# Antibody Fv substitutions at a mixed polar and hydrophobic site on an ArsR family regulator

A surface that sets hydrophobic strand residues beside acidic and basic side chains poses a chemical problem: a binder must cover nonpolar atoms while compensating the polar groups it takes out of water. The site considered here belongs to an ArsR family transcriptional regulator from the Asgard group. All structures and binding outcomes below are computed predictions, and none comes from an assay.

Target sequence: MNKNGTWKVTPLKSCILAILEKRGGVIIENDLENSLRDMYGDFSESELNKALMTLENQGLVHVGWISKTKRRIQAMTKDMHFLAVGED

Starting Fv: VH: QVQLEQSGAEVKKPGSSVKVSCKASGPGFSNSIISWVRQAPGQGLEWMGRILIFLDRTNYAQKFQGRVTFTADKSTATSYMELRSLKSEDTAVYYCARTDLDNYFDAMDVWGLGTTVTVSS VL: DIVMTQSPLSLPVIPGEPASISCRSSQSLQHGGYSIYLDWYLQKPGQSPQLLIYLLSIRASGVPDRFSGSGSGTDFTLTISRVEAEDVGVYYCLQNDTARYSTFGGGTKLEIK

Modelled complex:
């Protein structure tokens, strides 16, 4: 049995993209984390950072700062909806 | 440092259209949000909508749905607001405003000086 | 649409005294532990609006610490701990709860007695 349970076929990265689409393309980290707990379940800070880094390296998101301690995440592709629900 | 330069004042007849430009100086236009806000004489601020430049996605206030179009040209760092079928109550100062997503989530932290549009016969 | 109602419409204040401006939303902007998307803007006479407070309580760069924002549910307050002459103008709250559509309050004119 995997850590995410058998019905959780949506990867963390795909959940991030789905949440971004639902939020109009931009979200602050605190709200992303709350939405991810509701949609995906538990995850570590390391897992979140790795997923965001992967998405940013792929050019799909941009991760920036709105203060010294608060990140914001924005979509960088018009195809966000297809990627988020596209069953990566 | 970002600055927003808006096109000059316009006098229009009822039934015509107006297109106001908003040129951003400085970096980051492609990753920003441009909002449009108007203010009729002696009245408060009225949010018209926004364009997420990085997604070419627009959200229009319901009051303006079908009458307004926002566009942007990344090569010139310029956003445009076109309002059609003008009426006398559209007489207002039209502001563009930019969200700097590196400092202020979706708050409008940089404002143009406004463009006065007067609609009269 | 979320309607934002500000009070008072006009607020005369003696310099050095505190001031409070109220903003009420027609539906809750508070959703558990999620951020509250409530901003405050000041329009000084003859000027474009300027951002004071965003995300309920965060001061924009350069805004003096005498300005603070607070609130919960449907009730929000901008507080100026000690009003100065330069604070005159019209204050607007703005909600962005849906992350797509915003609504300004009607404004509160702060003026010196």
């Amino acid at each position: 049995m995997n850590k995410n349970g058998t019905w959780k076929v949506t990867p963390l990265k795909s959940c991030i993209l789905a949440i971004l689409e639902k939020r109009g393309g931009v979200i602050i980290e605190n709200d992303l984390e709350n939405s991810l707990r509701d949609m995906y379940g538990d995850f570590s800070e390391s897992e979140l950072n790795k997923a965001l880094m992967t998405l940013e390296n792929q050019g799909l998101v941009h991760v920036g700062w709105i203060s010294k301690t608060k990140r914001r995440i924005q979509a960088m592709t018009k195809d966000m909806h297809f990627l988020a629900v596209g069953e990566d | 440092q970002v600055q927003l330069e808006q096109s000059g004042a316009e006098v229009k007849k009822p039934g015509s259209s107006v297109k106001v430009s908003c040129k951003a100086s400085g970096p980051g236009f492609s990753n920003s949000i441009i909002s449009w806000v108007r203010q009729a004489p002696g009245q408060g601020l009225e949010w018209m909508g926004r364009i997420l430049i990085f997604l070419d996605r627009t959200n229009y206030a319901q009051k303006f749905q079908g009458r307004v179009t926002f566009t942007a040209d990344k090569s010139t760092a310029t956003s445009y607001m076109e309002l059609r079928s003008l009426k006398s109550e559209d007489t207002a100062v039209y502001y563009c405003a930019r969200t700097d997503l590196d400092n202020y989530f979706d708050a409008m932290d940089v404002w143009g000086l406004g463009t006065t549009v007067t609609v009269s016969s | 649409d979320i309607v934002m109602t500000q009070s008072p419409l006009s607020l005369p204040v003696i310099p050095g005294e505190p001031a409070s401006i109220s903003c009420r939303s027609s539906q809750s902007l508070q959703h558990g532990g999620y951020s509250i998307y409530l901003d405050w803007y000041l329009q000084k006479p003859g000027q474009s609006p300027q951002l004071l407070i965003y995300l309920l309580s965060i001061r924009a760069s350069g805004v003096p610490d005498r300005f603070s924002g607070s609130g919960s549910g449907t009730d929000f307050t901008l507080t100026i701990s000690r009003v100065e002459a330069e604070d005159v103008g019209v204050y607007y709250c703005l909600q962005n709860d849906t992350a797509r559509y915003s609504t300004f309050g009607g404004g509160t004119k702060l003026e010196i007695k």

Numbering is sequential along each chain and follows no antibody scheme. Binder residues carry the prefix VH or VL, and all others belong to the target. Each mutant is made from and compared with the working design, the best variant up to that point.

## CDR-L1 and the target helix

VL Ser35Thr alters a serine that hydrogen-bonds to Asp31 through both backbone and side chain. The predicted effect on binding is positive, and the mutant becomes the working design. Threonine keeps both bonds, while VL Tyr37 gains contact with Ile28 and VL Thr98 replaces VH Phe54 against Val26. The added methyl group may steady the loop without sacrificing the hydroxyl.

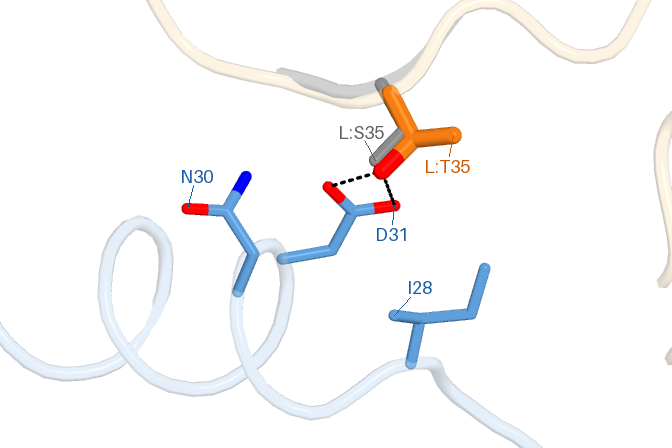
VL Ser35Thr near Ile28, Asn30 and Asp31, with the old side chain gray, the new one orange and target residues blue. In every panel, a dashed line is a polar contact in that particular model; some don't hold up in repeat predictions, and the text doesn't count them.

VL Gly33Glu + VL Tyr37Ile changes a glycine whose backbone bonds to Asn30 and Asn34, and a tyrosine that lies against Ile28 and bonds to Arg23 and Asp31. The mutant is a worse predicted binder and is set aside. Glutamate keeps only the Asn30 bond, and isoleucine makes no lasting contact. Loss of the tyrosine is a plausible cause, although the substitutions are not separated.

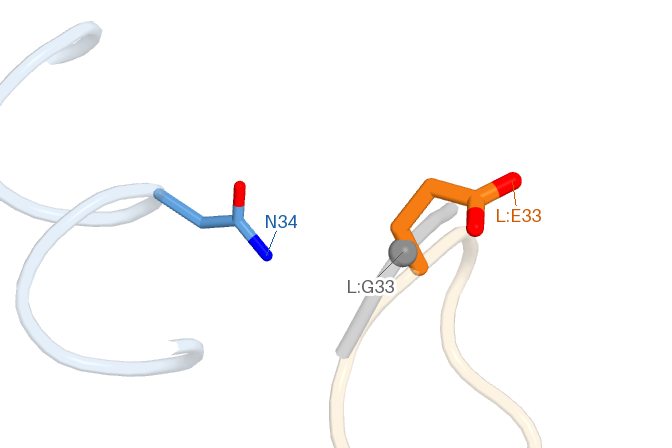
VL Gly33Glu beside Asn34.

VL Tyr37Lys replaces the same tyrosine alone. With lysine in place, the binder is predicted to fall far short of the working design, and the tyrosine stays. No reliable bound structure emerges, so new contacts cannot be assigned. Lysine lacks the ring that covers Ile28 and may be repelled by Arg23.

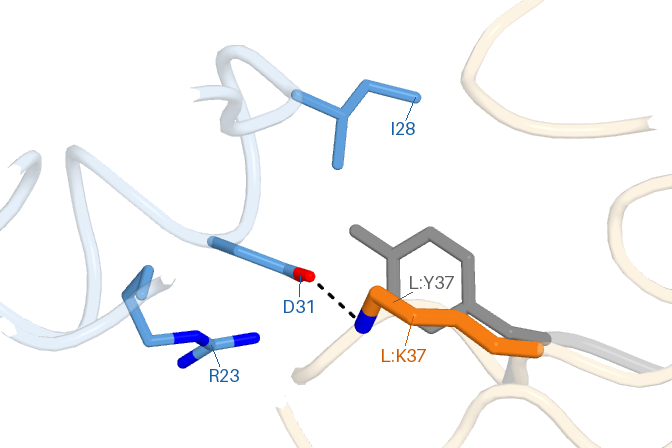
VL Tyr37Lys with Arg23, Ile28 and Asp31.

## The VH loops and the target strands

VH Asp102Met removes the CDR-H3 carboxylate that pairs with Arg72. In its presence, modelled binding appears greatly diminished, and it is not kept. The complex is again too uncertain to describe, but a neutral side chain cannot form the salt bridge, which probably accounts for the loss.

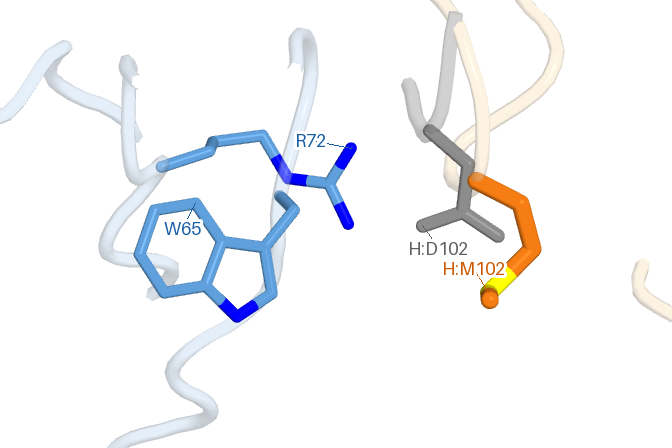
VH Asp102Met with Trp65 and Arg72.

VH Asn103Lys + VH Phe105Leu + VL Ile58Asp replaces an asparagine that grazes Ile66, a phenylalanine resting on Val26, Ile27, Ile28 and Ile66, and a CDR-L2 isoleucine with no stable partner. Here the combination keeps predicted binding about steady and is not adopted. Lysine skims Trp65, Ile66 and Ser67, leucine trades Ile66 for Arg72, and aspartate pairs with Lys70. VL Tyr37 and VL Leu55 lose contact with Ile28, so poorer packing may offset the new salt bridge.

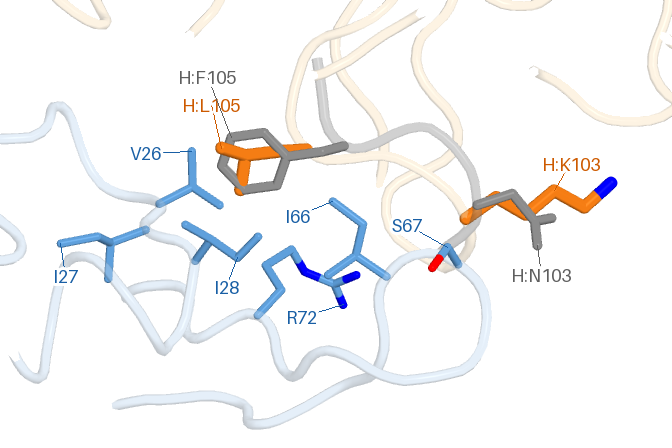
VH Phe105Leu + VH Asn103Lys with Val26, Ile27, Ile28, Ile66, Ser67 and Arg72.

VH Arg57Ser + VH Asn103Lys combines the same substitution near Ile66 with removal of a CDR-H2 salt bridge to Glu21. One would expect this mutant to bind more tightly, and both substitutions are carried forward. Serine only brushes Lys78, as lysine does Ile66 and Ser67. VH Leu55 now rests against Lys78, VH Asp56 exchanges its salt bridge to that residue for a backbone hydrogen bond, and VL Tyr37 loses its Arg23 bond. CDR-H2 may sit more favorably, but these mixed changes do not clearly explain the gain.

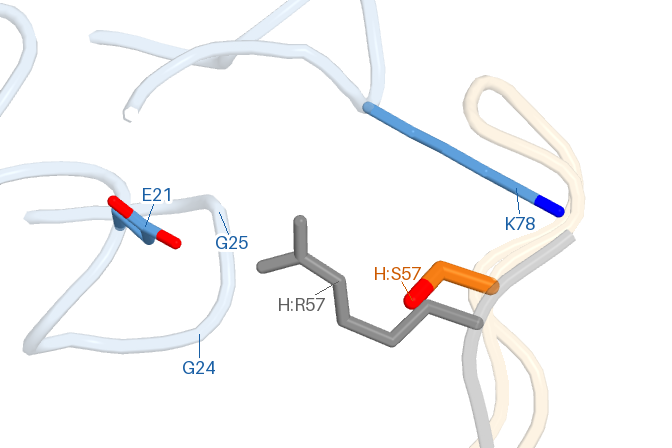
VH Arg57Ser with Glu21, Gly24, Gly25 and Lys78.

## The helix face and the hydrophobic patch

VH Ser57Lys + VL Tyr34Ser changes the serine near Lys78 and a tyrosine that lies along Asp31 and Asn34, hydrogen-bonding to Asn34, Ser35 and Asp38 of the target. The computed effect on binding is roughly neutral, and the working design stands. Lysine lightly contacts Glu21 and Gly24, while the new serine bonds only to Asn34. The tyrosine's network may contribute less than its extent suggests, unless the lysine compensates.

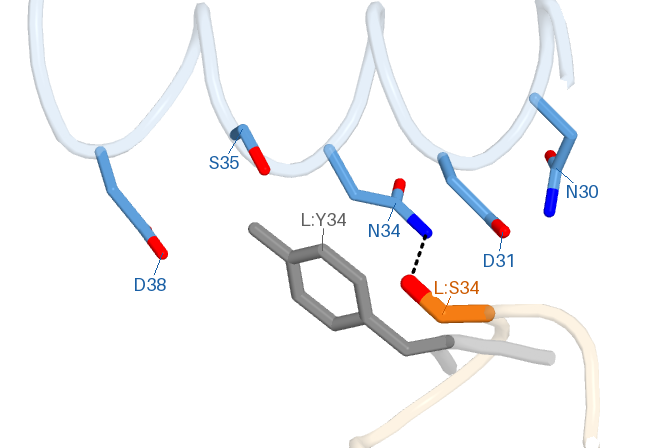
VL Tyr34Ser with target Asn30, Asp31, Asn34, Ser35 and Asp38.

VL Thr35Tyr enlarges the residue whose hydroxyl and backbone engage Asp31. This mutant is a much worse predicted binder and is dropped. Tyrosine lies against Ile28 and Asp31 and retains the backbone bond, but the side-chain bond disappears and VH Phe105 loses Val26 and Ile27. The ring probably crowds a position suited to a small hydroxyl residue.

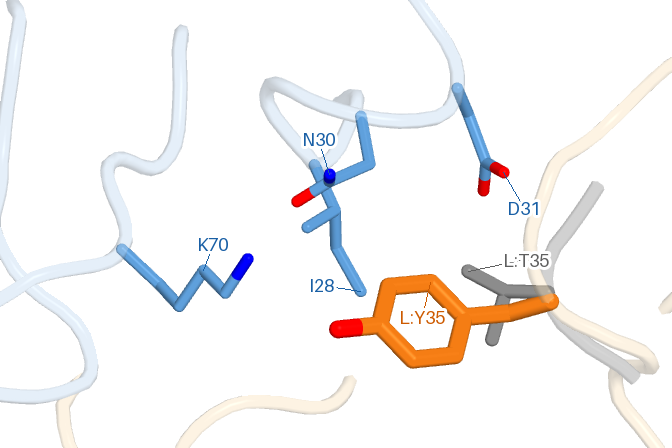
VL Thr35Tyr with Ile28, Asn30, Asp31 and Lys70.

VH Lys103Glu + VH Phe105Gly + VL Thr98Leu alters a lysine bordering Ile66 and Ser67, the ring covering the hydrophobic patch and Arg72, and a threonine grazing Arg23. With these in place, the binder is predicted to underperform by a wide margin, and none is kept. Only marginal contacts remain at these positions: glutamate with Ile66, glycine with Ile66 and Arg72, and leucine with Arg23 and Val26. Uncovering the patch is the likeliest cause, though the other substitutions may contribute.

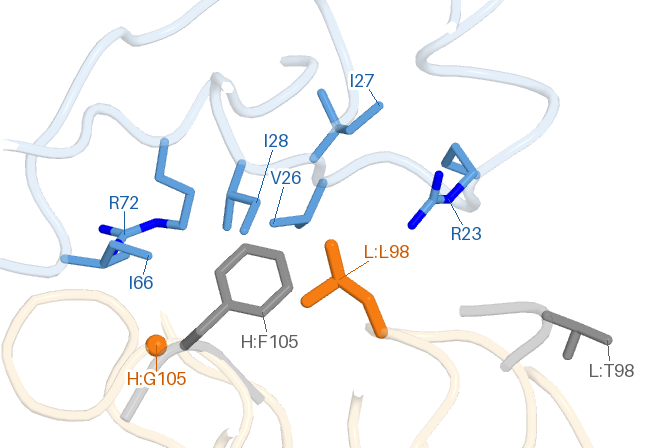
VH Phe105Gly + VL Thr98Leu with Arg23, Val26, Ile27, Ile28, Ile66 and Arg72.

VL Ile58Asp, now alone, replaces the CDR-L2 isoleucine that lacks a target partner. Here the substitution raises predicted binding and joins the working design. Aspartate again pairs with Lys70, VL Thr35 reaches Ile28, and VH Leu101 exchanges its backbone bond to Arg72 for contact with Val26 and Gln74. Charge complementarity probably supplies the gain, which suggests that it masked a cost of VH Phe105Leu earlier.

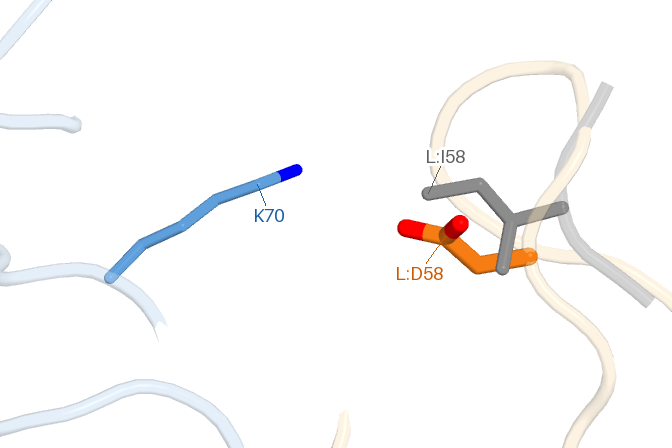
VL Ile58Asp beside Lys70.

VH Phe105Asp puts a carboxylate in place of the ring spanning Val26, Ile27, Ile28, Ile66 and Arg72. One would expect far weaker binding, and phenylalanine is retained. Aspartate scarcely reaches Val26 and Ile28, and VH Leu101 loses its contacts with Val26 and Gln74. A short, charged side chain presumably pays for shedding water while covering little of this nonpolar surface.

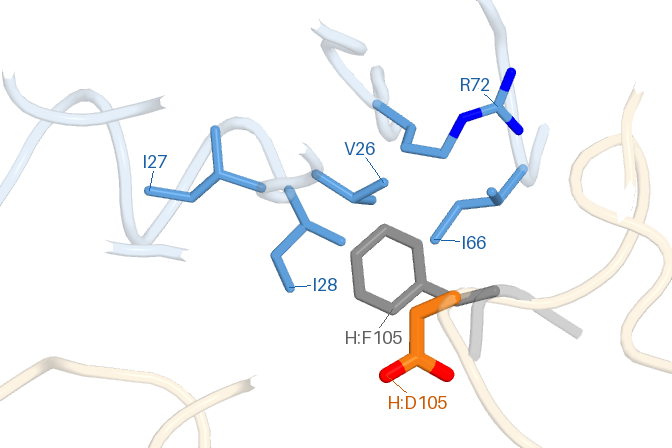
VH Phe105Asp with Val26, Ile27, Ile28, Ile66 and Arg72.

## CDR-L1, CDR-L3 and neighboring CDR-H3

VL Gly33Ser + VL Arg100Ser changes the glycine bonded to Asn30 and Asn34, and an arginine that touches Gly24 and bonds to the Glu21 backbone. The predicted effect is about neutral, and neither is adopted. VL Ser33 keeps the Asn30 bond and reaches Asn34 through its side chain, while VL Ser100 has no persistent contact. The arginine's interactions therefore seem dispensable.

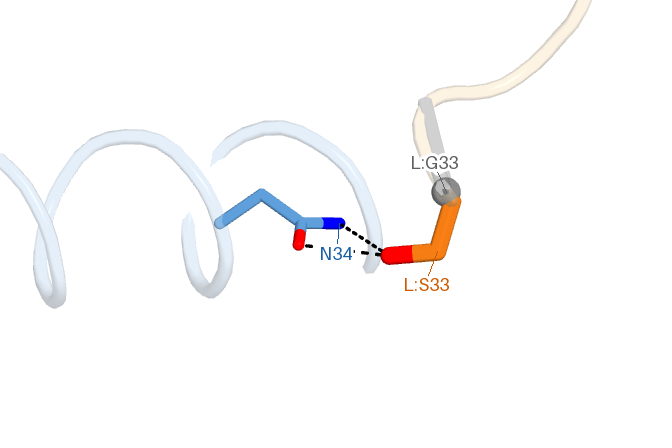
VL Gly33Ser beside Asn34.

VH Asp106Met + VL Thr98Ala + VL Tyr101Pro replaces three residues with no stable target contact in the working design. The mutant is a better predicted binder and is carried forward. Methionine grazes Val26, alanine borders Arg23, Gly24 and Val26, and proline has no steady partner. Nearby, VL Asp97 gains a salt bridge to Arg23 and VL Ala99 bonds to it backbone to backbone, while VL Arg100 releases Glu21 and Gly24. The benefit may come from CDR-L3 resettling around Arg23, but it cannot be assigned to one substitution.

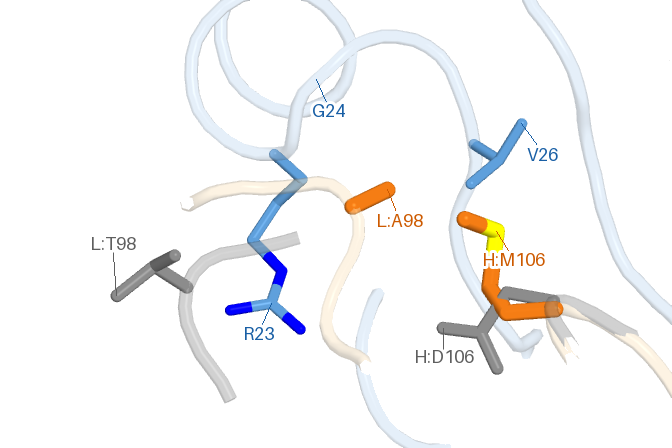
VL Thr98Ala + VH Asp106Met with Arg23, Gly24 and Val26, the previous binder superimposed on the new pose.

VL His31Glu changes a CDR-L1 histidine that does not steadily engage the target. In its presence, modelled binding appears essentially unaffected, and histidine stays. Glutamate also finds no partner, which may explain the tolerance, although VL Gly33 and VL Tyr34 lose bonds to the helix.

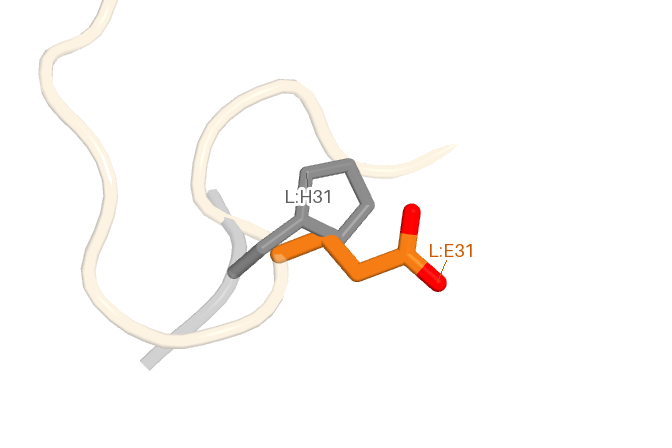
VL His31Glu, with no target residue near enough to be drawn.

VL Gly33Asn adds an amide side chain where the backbone bonds to Asn30 and Asn34. Here the substitution keeps predicted binding about level and is not taken up. Only the Asn30 bond remains, suggesting that the Asn34 bond matters little and that the earlier loss with VL Gly33Glu + VL Tyr37Ile owes more to the tyrosine.

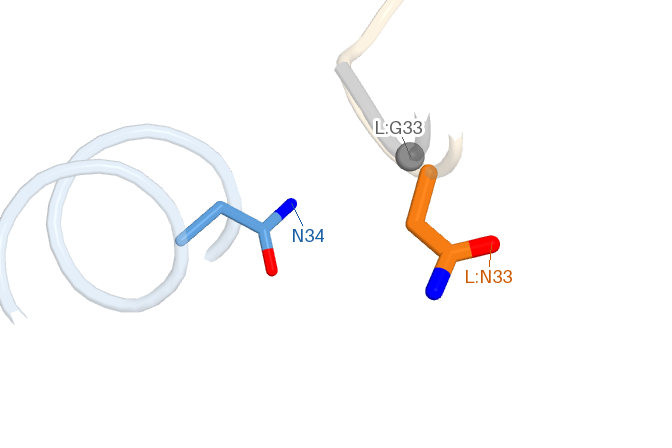
VL Gly33Asn beside Asn34.

VH Phe105Val + VL Tyr34Gln replaces the ring on the hydrophobic patch and the tyrosine contacting target Asp31, Asn34 and Ser35. One would expect this mutant to bind much more weakly, and it is set aside. Valine reaches only Ile28 and Ile66, glutamine only Asp31, and CDR-H3 loses its backbone bonds to Ser67. Because VL Tyr34Ser is tolerated in another pairing, the smaller hydrophobe is the more probable cause.

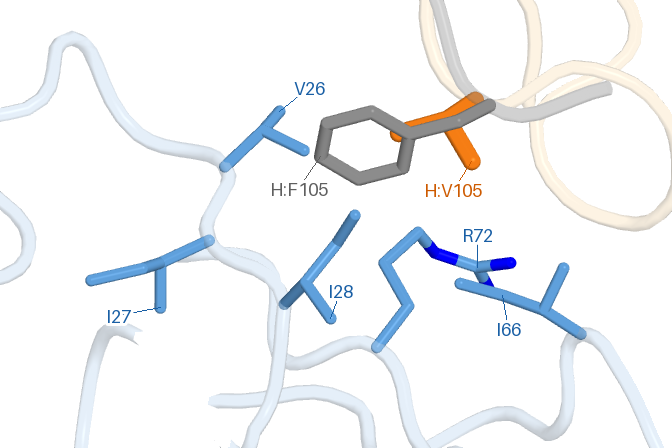
VH Phe105Val with Val26, Ile27, Ile28, Ile66 and Arg72.

## The whole interface

The best design overall carries VH Arg57Ser + VH Asn103Lys + VH Asp106Met + VL Ser35Thr + VL Ile58Asp + VL Thr98Ala + VL Tyr101Pro. It is predicted to bind far better than the starting Fv, and its interface is modelled with confidence.

Final Fv: VH: QVQLEQSGAEVKKPGSSVKVSCKASGPGFSNSIISWVRQAPGQGLEWMGRILIFLDSTNYAQKFQGRVTFTADKSTATSYMELRSLKSEDTAVYYCARTDLDKYFMAMDVWGLGTTVTVSS VL: DIVMTQSPLSLPVIPGEPASISCRSSQSLQHGGYTIYLDWYLQKPGQSPQLLIYLLSDRASGVPDRFSGSGSGTDFTLTISRVEAEDVGVYYCLQNDAARPSTFGGGTKLEIK

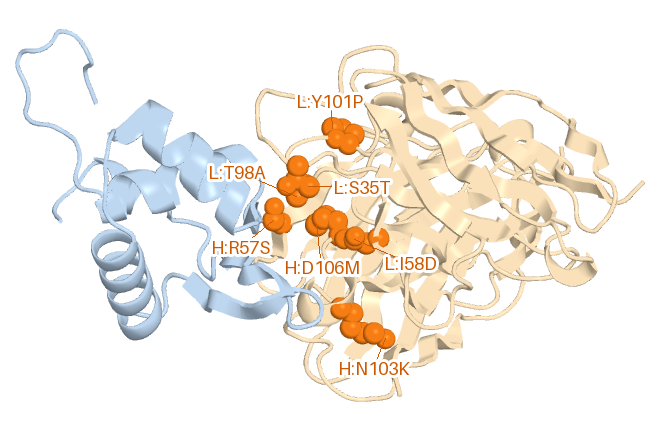
The final complex, with the target pale blue, the binder pale orange and side chains that differ from the start as orange spheres.

The predictions favor a large hydrophobic side chain at VH position 105, preferably phenylalanine, over Val26, Ile27, Ile28 and Ile66. Beside it, they favor the small hydroxyl side chain of VL Thr35 and the phenol of VL Tyr37, both bonding to Asp31 and covering Ile28. Acidic residues meet the surrounding basic ones: VH Asp102 pairs with Arg72, VL Asp58 with Lys70 and, on less direct evidence, VL Asp97 with Arg23. VL positions 31, 33 and 100, and perhaps 34, appear more permissive. The predictions disfavor small or acidic residues at VH 105, bulk at VL 35, replacement of VL Tyr37, and loss of the carboxylate at VH 102.